# Designing a minibinder against a cupredoxin family protein

The target, a cupredoxin family copper-binding protein from the Terrabacteria group: MVLLAGCRAPAPTPTPQPSPTATLAPTPGPSPTAAPTSPPTPAPSAQQVSIEGFAFSPQTITVARGTTVVLTNKDAVPHTVTSDDSVFDSGSLAQGATYSYIFDQSGTFTYYCAFHPYMKGTVIVQ

The starting minibinder, 63 residues long: SDKEIVYILQILFARGKLSREQKEKAYAFLKKVLEEYKDDEDNRFFYEMSEWLYNEIKKELGL

Predicted complex (target, then binder):
Amino acid sequence: MVLLAGCRAPAPTPTPQPSPTATLAPTPGPSPTAAPTSPPTPAPSAQQVSIEGFAFSPQTITVARGTTVVLTNKDAVPHTVTSDDSVFDSGSLAQGATYSYIFDQSGTFTYYCAFHPYMKGTVIVQ
Amino acid sequence: SDKEIVYILQILFARGKLSREQKEKAYAFLKKVLEEYKDDEDNRFFYEMSEWLYNEIKKELGL
Repeated sequence: MVLLAGCRAPAPTPTPQPSPTATLAPTPGPSPTAAPTSPPTPAPSAQQVSIEGFAFSPQTITVARGTTVVLTNKDAVPHTVTSDDSVFDSGSLAQGATYSYIFDQSGTFTYYCAFHPYMKGTVIVQ
Repeated sequence: SDKEIVYILQILFARGKLSREQKEKAYAFLKKVLEEYKDDEDNRFFYEMSEWLYNEIKKELGL
């Protein structure tokens, strides 16, 4: 094999590689039409939480992994959705603004409003 | 305390329960709060909320 190429022709052997080739061009291009049929994923697990009356309603929710939780500020004053463990933070949400977060790990996630720290909520992810 | 008063003002403002006279008094009070807390990093969220409320009341008063 000529070493001028610096890289060898790819072997037919599949190799998991931590290569400095930098990864690379994952596949935006090819439509995976040749593979299994995938219908569009329905909009599945959206759970609504209202921020209203200086409270999160419901205050505690239980959702499946992969659920999107959508929080909407209905108060005229701003609020935040700030996690206690720094996993998520909406920043300031004006009236009518929404914040969405996908909970893809099991656990109990508590959050509060940074402007009103007595406003607390909980998401239990199964 | 100033924080408790600002909290109550926020609730009354959110409910539309401030008269014009109460808005004028809240405006003057909030101006004092902003001057007192403007460089207080330990109270930055309180300052931010107070500033927001001050500006909203200023708009409603037409100032």

The site lies in the target's loops and includes Phe54, the stretch from Ala76 to Pro78, and the stretch from Ala114 to His116. The binder faces this largely nonpolar surface with helices 1 and 3.

All structures and outcomes here are model predictions, untested by experiment. Each trial mutates the parent sequence, meaning the best binder design up to that point.

## Helix 3 and the loops around Pro78 and Phe115

Problem: Binder Trp52 rests against target Val77 and Pro78. What does W52Y do?

Solution: It scores far below the parent sequence, and Trp52 stays. The model cannot place the variant reliably. Tryptophan's broad double ring probably covers these nonpolar residues better than tyrosine's single ring.

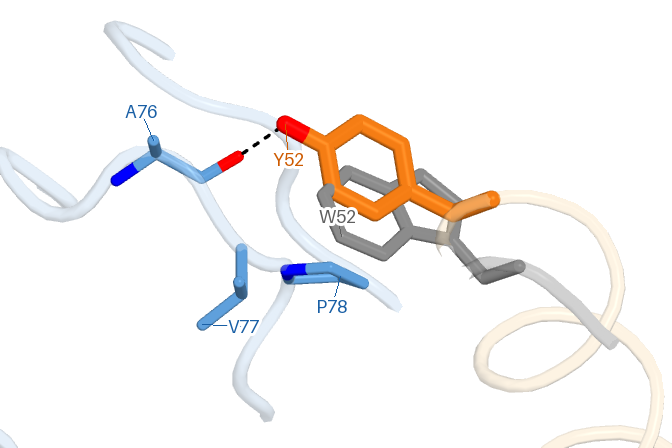
W52Y, with the old side chain in gray, the new one in orange, and target Ala76, Val77 and Pro78 in blue. Only one of the repeated predictions is pictured each time, with dashes for its possible hydrogen bonds; the description keeps to bonds found in a majority of the models.

Problem: Binder Phe45 lies against target Ala114 and Phe115. How does F45K fare?

Solution: It comes out ahead in the prediction and becomes the parent sequence. The binder shifts, with Lys45 touching the same two residues. Lysine's carbon chain may preserve the nonpolar contact while its charged tip reaches water.

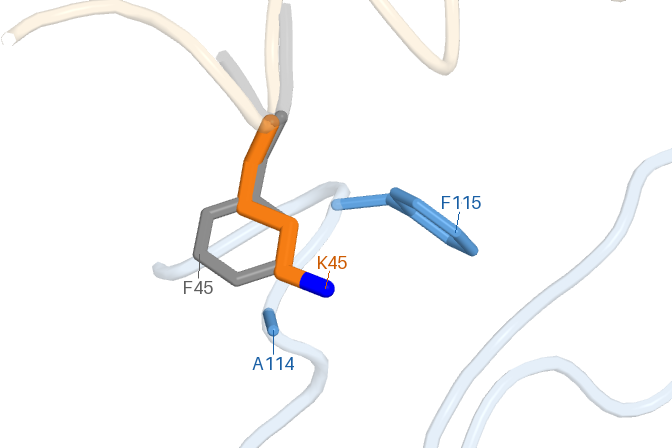
F45K beside target Ala114 and Phe115.

## Helix 1 and the surface around Phe54

Problem: Binder Ile11 contacts target Phe54. What happens with I11F?

Solution: The modelled interface deteriorates sharply, so Ile11 is kept. No dependable binding arrangement emerges. Aromatic rings can stack, but this one may be too bulky for the space beside Phe54.

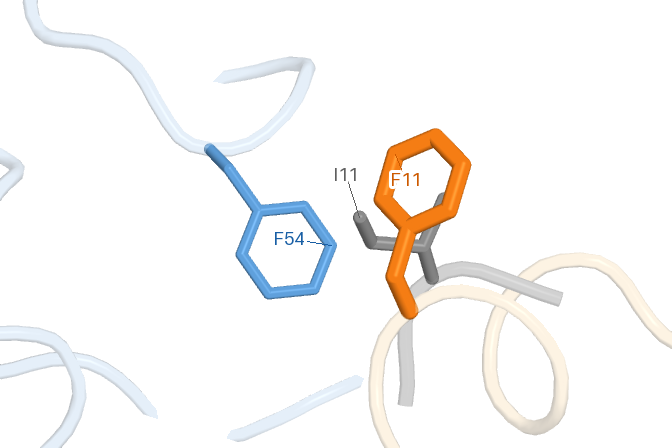
I11F beside target Phe54.

Problem: Binder Ala14 also sits against target Phe54. What is the effect of A14R?

Solution: The variant falls far behind in the prediction and is dropped. Its position on the target becomes uncertain, plausibly because a long, charged side chain cannot fit where a methyl group meets the ring.

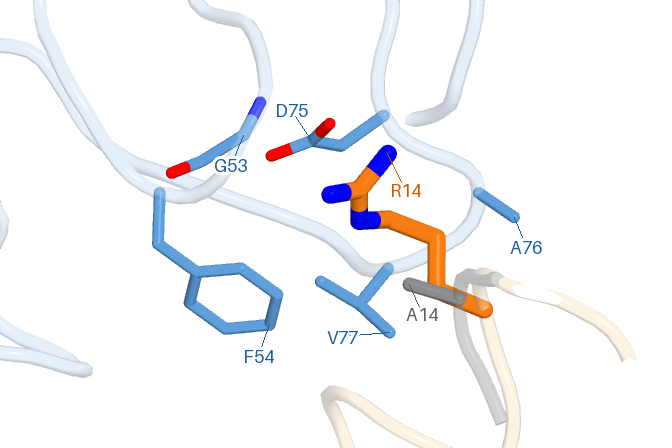
A14R laid onto the parent's pose, near target Gly53, Phe54, Asp75, Ala76 and Val77.

Problem: Binder Phe13 only grazes target Ala76 and Val77. Does F13I make a difference?

Solution: It scores far below the parent sequence, which is retained. The binder shifts, and Ile13 just brushes Val77. Such light contacts do not explain so large a loss.

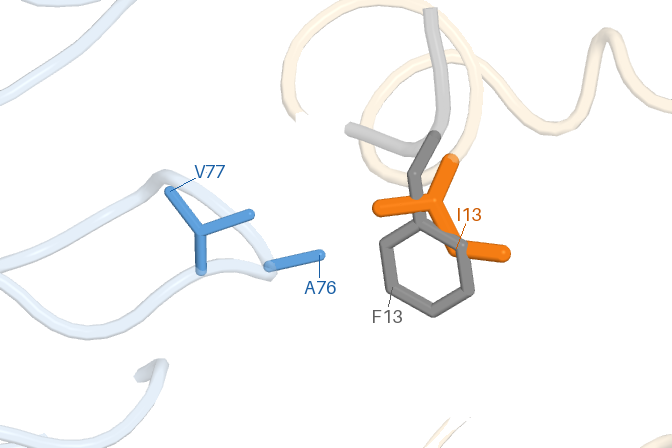
F13I near target Ala76 and Val77.

Problem: I11A shortens binder Ile11, which touches target Phe54. How does this trial turn out?

Solution: It comes out far behind in the prediction, and Ile11 remains. The model finds no convincing placement. Since both a larger and a smaller residue lose, isoleucine's size and shape appear to suit this spot.

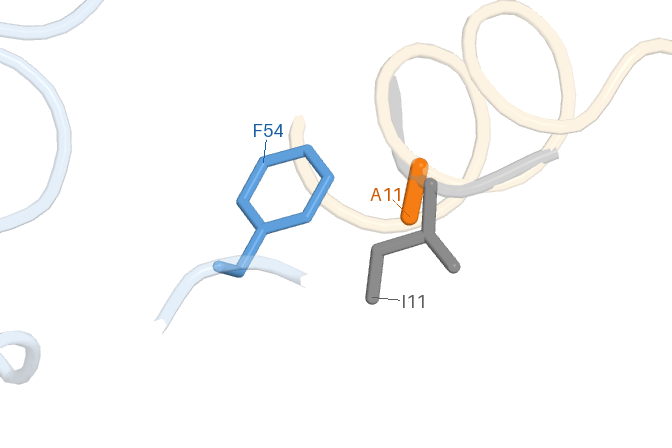
I11A laid onto the parent's pose, beside target Phe54.

Problem: Binder Gln10 lies against target Phe54 and hydrogen-bonds to target His116. What follows from Q10L?

Solution: The modelled interface deteriorates greatly, and Gln10 is kept. The variant has no reliable docking position. Leucine's side chain cannot form hydrogen bonds, which suggests that the link to His116 helps orient the binder.

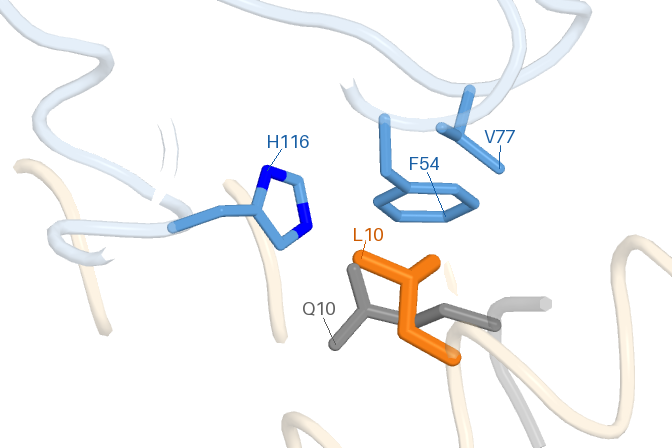
Q10L among target Phe54, Val77 and His116.

## Helix 3 in and around the Phe115 contact

Problem: Binder Ser50 makes no consistent contact with the target. What does S50T change?

Solution: It scores above the parent sequence and is carried forward with F45K. The binder shifts, although Thr50 also lacks a steady partner on the target. Direct contacts do not account for the gain.

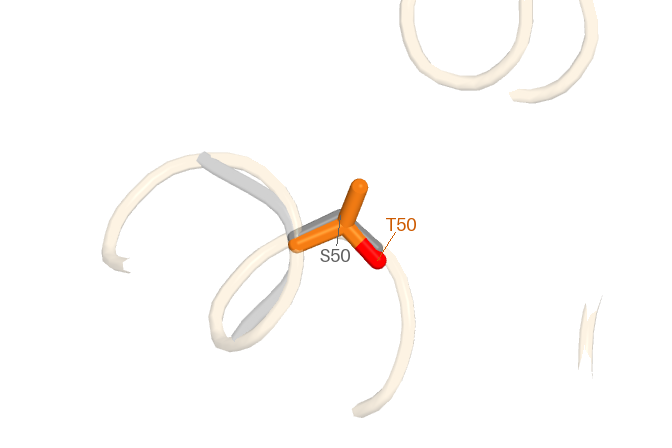
S50T, with no target residue close enough to be drawn.

Problem: Binder Lys45 touches target Ala114 and Phe115. How does K45R, which keeps the positive charge, compare?

Solution: Arginine lands far behind in the prediction, so Lys45 stays. Arg45 touches the same residues, leaving the loss unexplained by contacts. Lysine's slim end may suit this spot better than the broad, flat groups of arginine and phenylalanine.

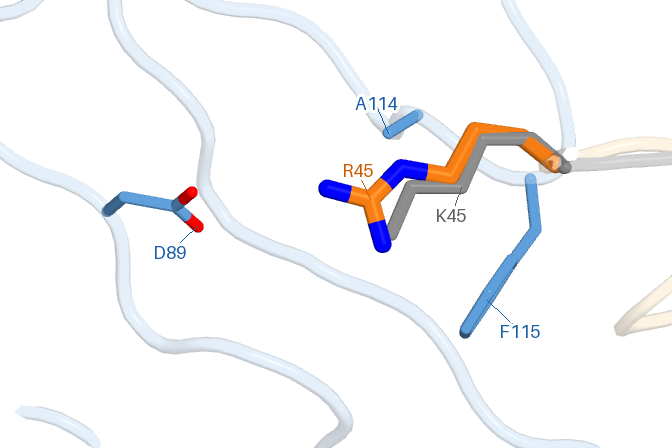
K45R with target Asp89, Ala114 and Phe115.

Problem: Binder Glu48 leans on target Phe115. What comes of E48D?

Solution: The variant scores far below the parent sequence and is discarded. Asp48 scarcely reaches Phe115, while binder Met49 gains a contact with target His116. The charge is unchanged, so glutamate's extra carbon probably supplies useful reach, and it may also favor the helix.

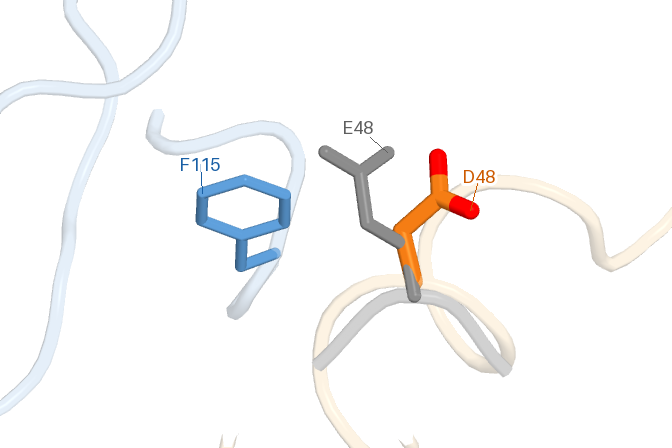
E48D beside target Phe115.

## Both helices across the loop surface

Problem: Binder Gln10 contacts target Phe54 and hydrogen-bonds to His116, while binder Met49 now touches target Val77, Pro78 and Phe115. What do Q10L and M49W do together?

Solution: The modelled interface deteriorates severely, and neither mutation is kept. The model cannot settle on a placement. Q10L already loses heavily alone, so this trial says little about tryptophan at position 49.

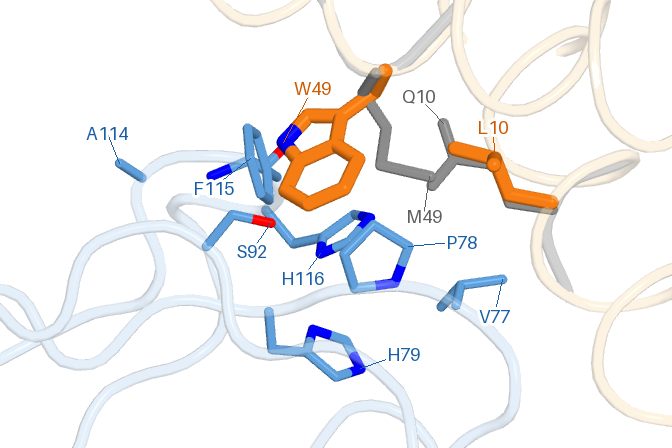
M49W and Q10L laid onto the parent's pose, with target residues including Val77, Pro78, Phe115 and His116.

Problem: Binder Phe13 skims target Ala76 and Val77, and binder Met49 meets target Val77, Pro78 and Phe115. How does F13Y with M49I fare?

Solution: The pair comes out ahead in the prediction, and both mutations join the parent sequence. Tyr13 lightly touches Val77, while Ile49 sits against Pro78 and Phe115. The less flexible isoleucine may fit there more neatly, but neither mutation can be credited separately.

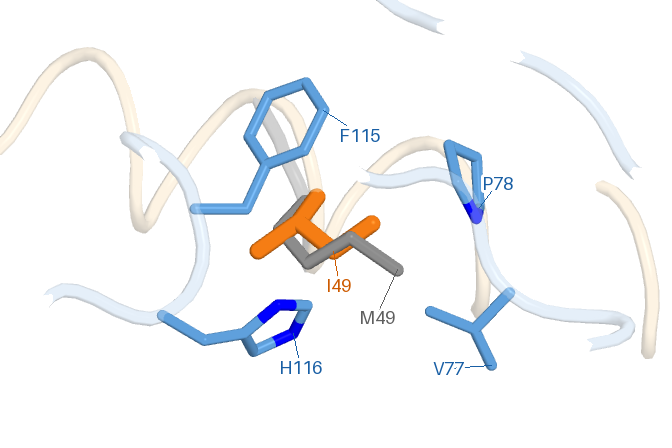
M49I among target Val77, Pro78, Phe115 and His116.

Problem: Binder Trp52 still covers target Val77 and Pro78. What is the result of W52F?

Solution: It scores below the parent sequence, so Trp52 remains. Phe52 keeps both contacts but presumably covers less surface, as a single tyrosine ring would.

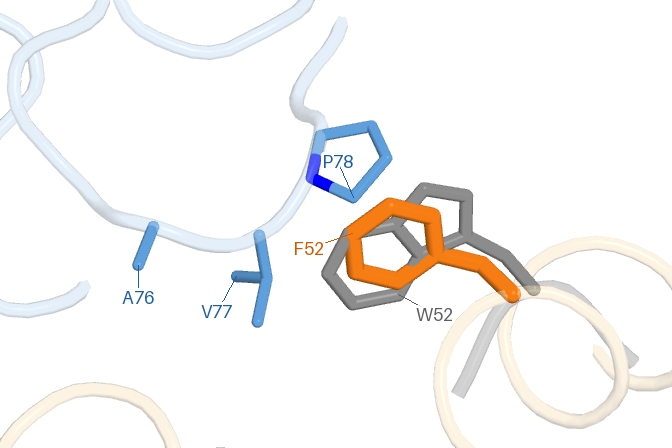
W52F beside target Ala76, Val77 and Pro78.

Problem: Binder Tyr7 now touches target Phe54 and His116, and binder Glu48 touches target Phe115. What happens when Y7R accompanies E48G?

Solution: The pair falls far behind in the prediction and is dropped. No trustworthy arrangement is found. Arginine brings charge to an aromatic patch, while glycine removes a side chain and tends to loosen helices, so either could be responsible.

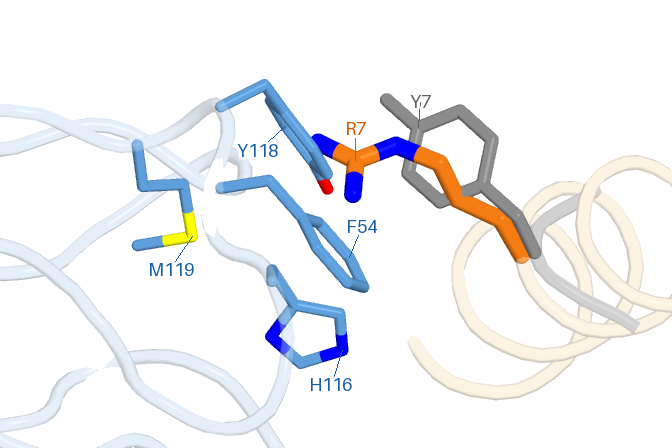
Y7R laid onto the parent's pose, near target Phe54, His116, Tyr118 and Met119.

Problem: W52I puts a branched, nonpolar side chain where binder Trp52 meets target Val77 and Pro78. How does it compare?

Solution: The modelled interface deteriorates sharply, and Trp52 is kept. The binder's placement becomes doubtful. With tyrosine, phenylalanine and isoleucine all losing, this position seems to call for tryptophan's large, flat surface.

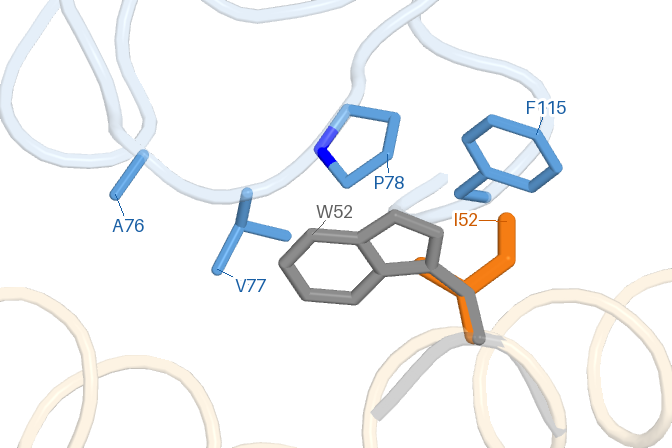
W52I laid onto the parent's pose, with target Ala76, Val77, Pro78 and Phe115.

Problem: Binder Ala14 contacts target Phe54, and binder Glu48 contacts target Phe115. What does A14F with E48G do?

Solution: The combination scores far below the parent sequence and is set aside. The model cannot dock it with confidence. Crowding at position 14 would agree with A14R, but E48G could also cause the loss.

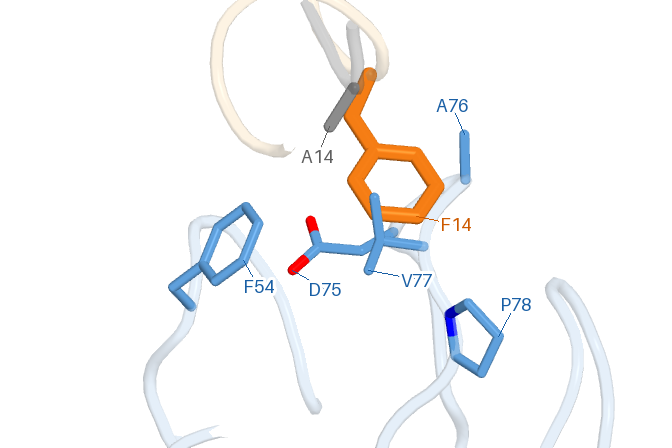
A14F laid onto the parent's pose, near target Phe54 and Asp75 through Pro78.

Problem: Binder Ile11 and Glu48 rest against target Phe54 and Phe115, respectively. Where do I11A and E48S leave the design?

Solution: They leave it far behind in the prediction, and the parent sequence stands. The variant lacks a credible placement. I11A alone produces a similar loss, so the effect of serine cannot be separated out.

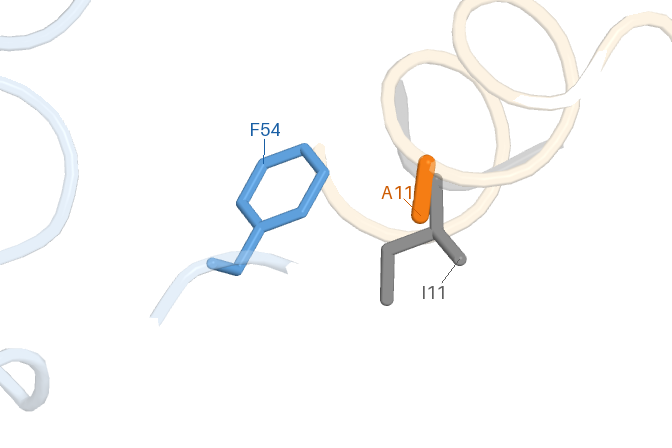
I11A laid onto the parent's pose, next to target Phe54.

Problem: Binder Ile49 touches target Pro78 and Phe115. What is the effect of I49V?

Solution: It scores about level with the parent sequence, which keeps Ile49. Val49 holds both contacts, suggesting that isoleucine's extra carbon matters little here.

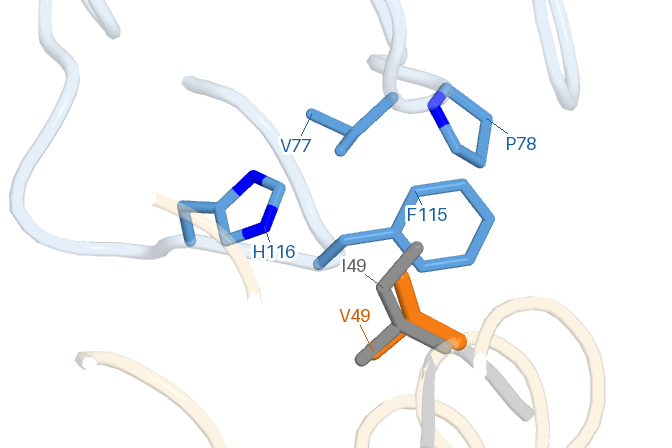
I49V among target Val77, Pro78, Phe115 and His116.

Problem: Binder Tyr7 lies against target Phe54 and His116, and binder Tyr13 brushes target Val77. How do Y7Q and Y13F fare together?

Solution: The prediction is essentially unchanged, and neither mutation is adopted. Gln7 touches and hydrogen-bonds to target Tyr118, while Phe13 still grazes Val77. The new bond may offset the lost ring contacts, though the paired mutations leave that uncertain.

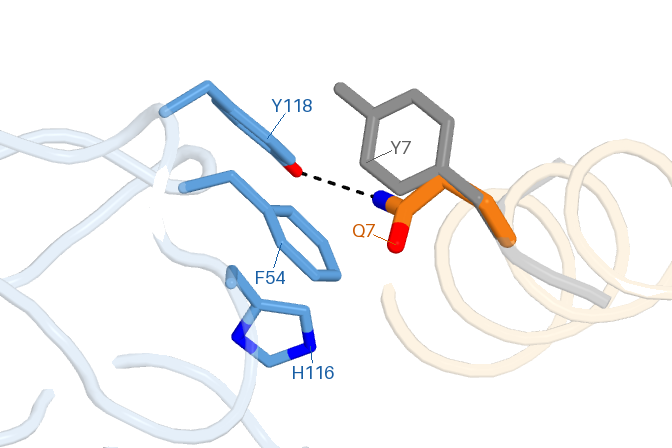
Y7Q with target Phe54, His116 and Tyr118.

## The whole interface

The best design carries F13Y, F45K, M49I and S50T. It scores far above the starting minibinder, and its interface is predicted with confidence.

Its sequence: SDKEIVYILQILYARGKLSREQKEKAYAFLKKVLEEYKDDEDNRKFYEITEWLYNEIKKELGL

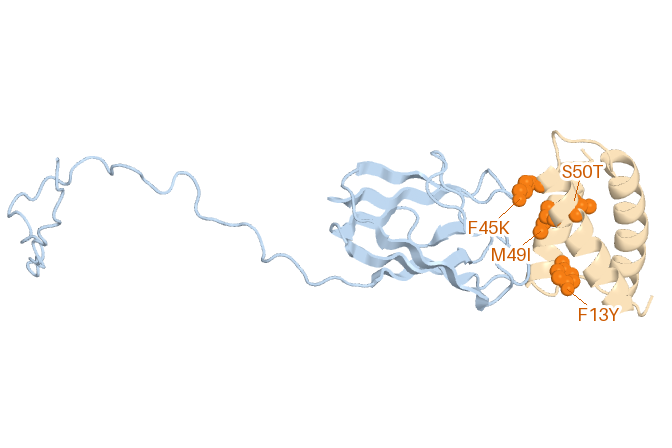
The final complex, with the target in pale blue, the binder in pale orange, and side chains that differ from the start as orange spheres.

On binder helix 1, the predictions favor a close fit around target Phe54: a medium, branched Ile11, a small Ala14, and a Gln10 that also hydrogen-bonds to target His116. Binder position 7 appears more adaptable, accepting tyrosine or, alongside Y13F, glutamine. Position 13 does best with an aromatic ring despite its light contact.

On binder helix 3, they favor the broad ring of Trp52 over target Val77 and Pro78, and isoleucine or valine at position 49 against target Pro78 and Phe115. Binder Glu48 and Lys45 complete the contact around Phe115, and Thr50 is preferred to serine for reasons the contacts do not reveal.

The predictions argue against shrinking binder Trp52 or Glu48, resizing Ile11, adding bulk at Ala14, or removing the hydrogen bond from Gln10. Even mutations that preserve charge, such as K45R and E48D, can carry a large predicted cost on this target.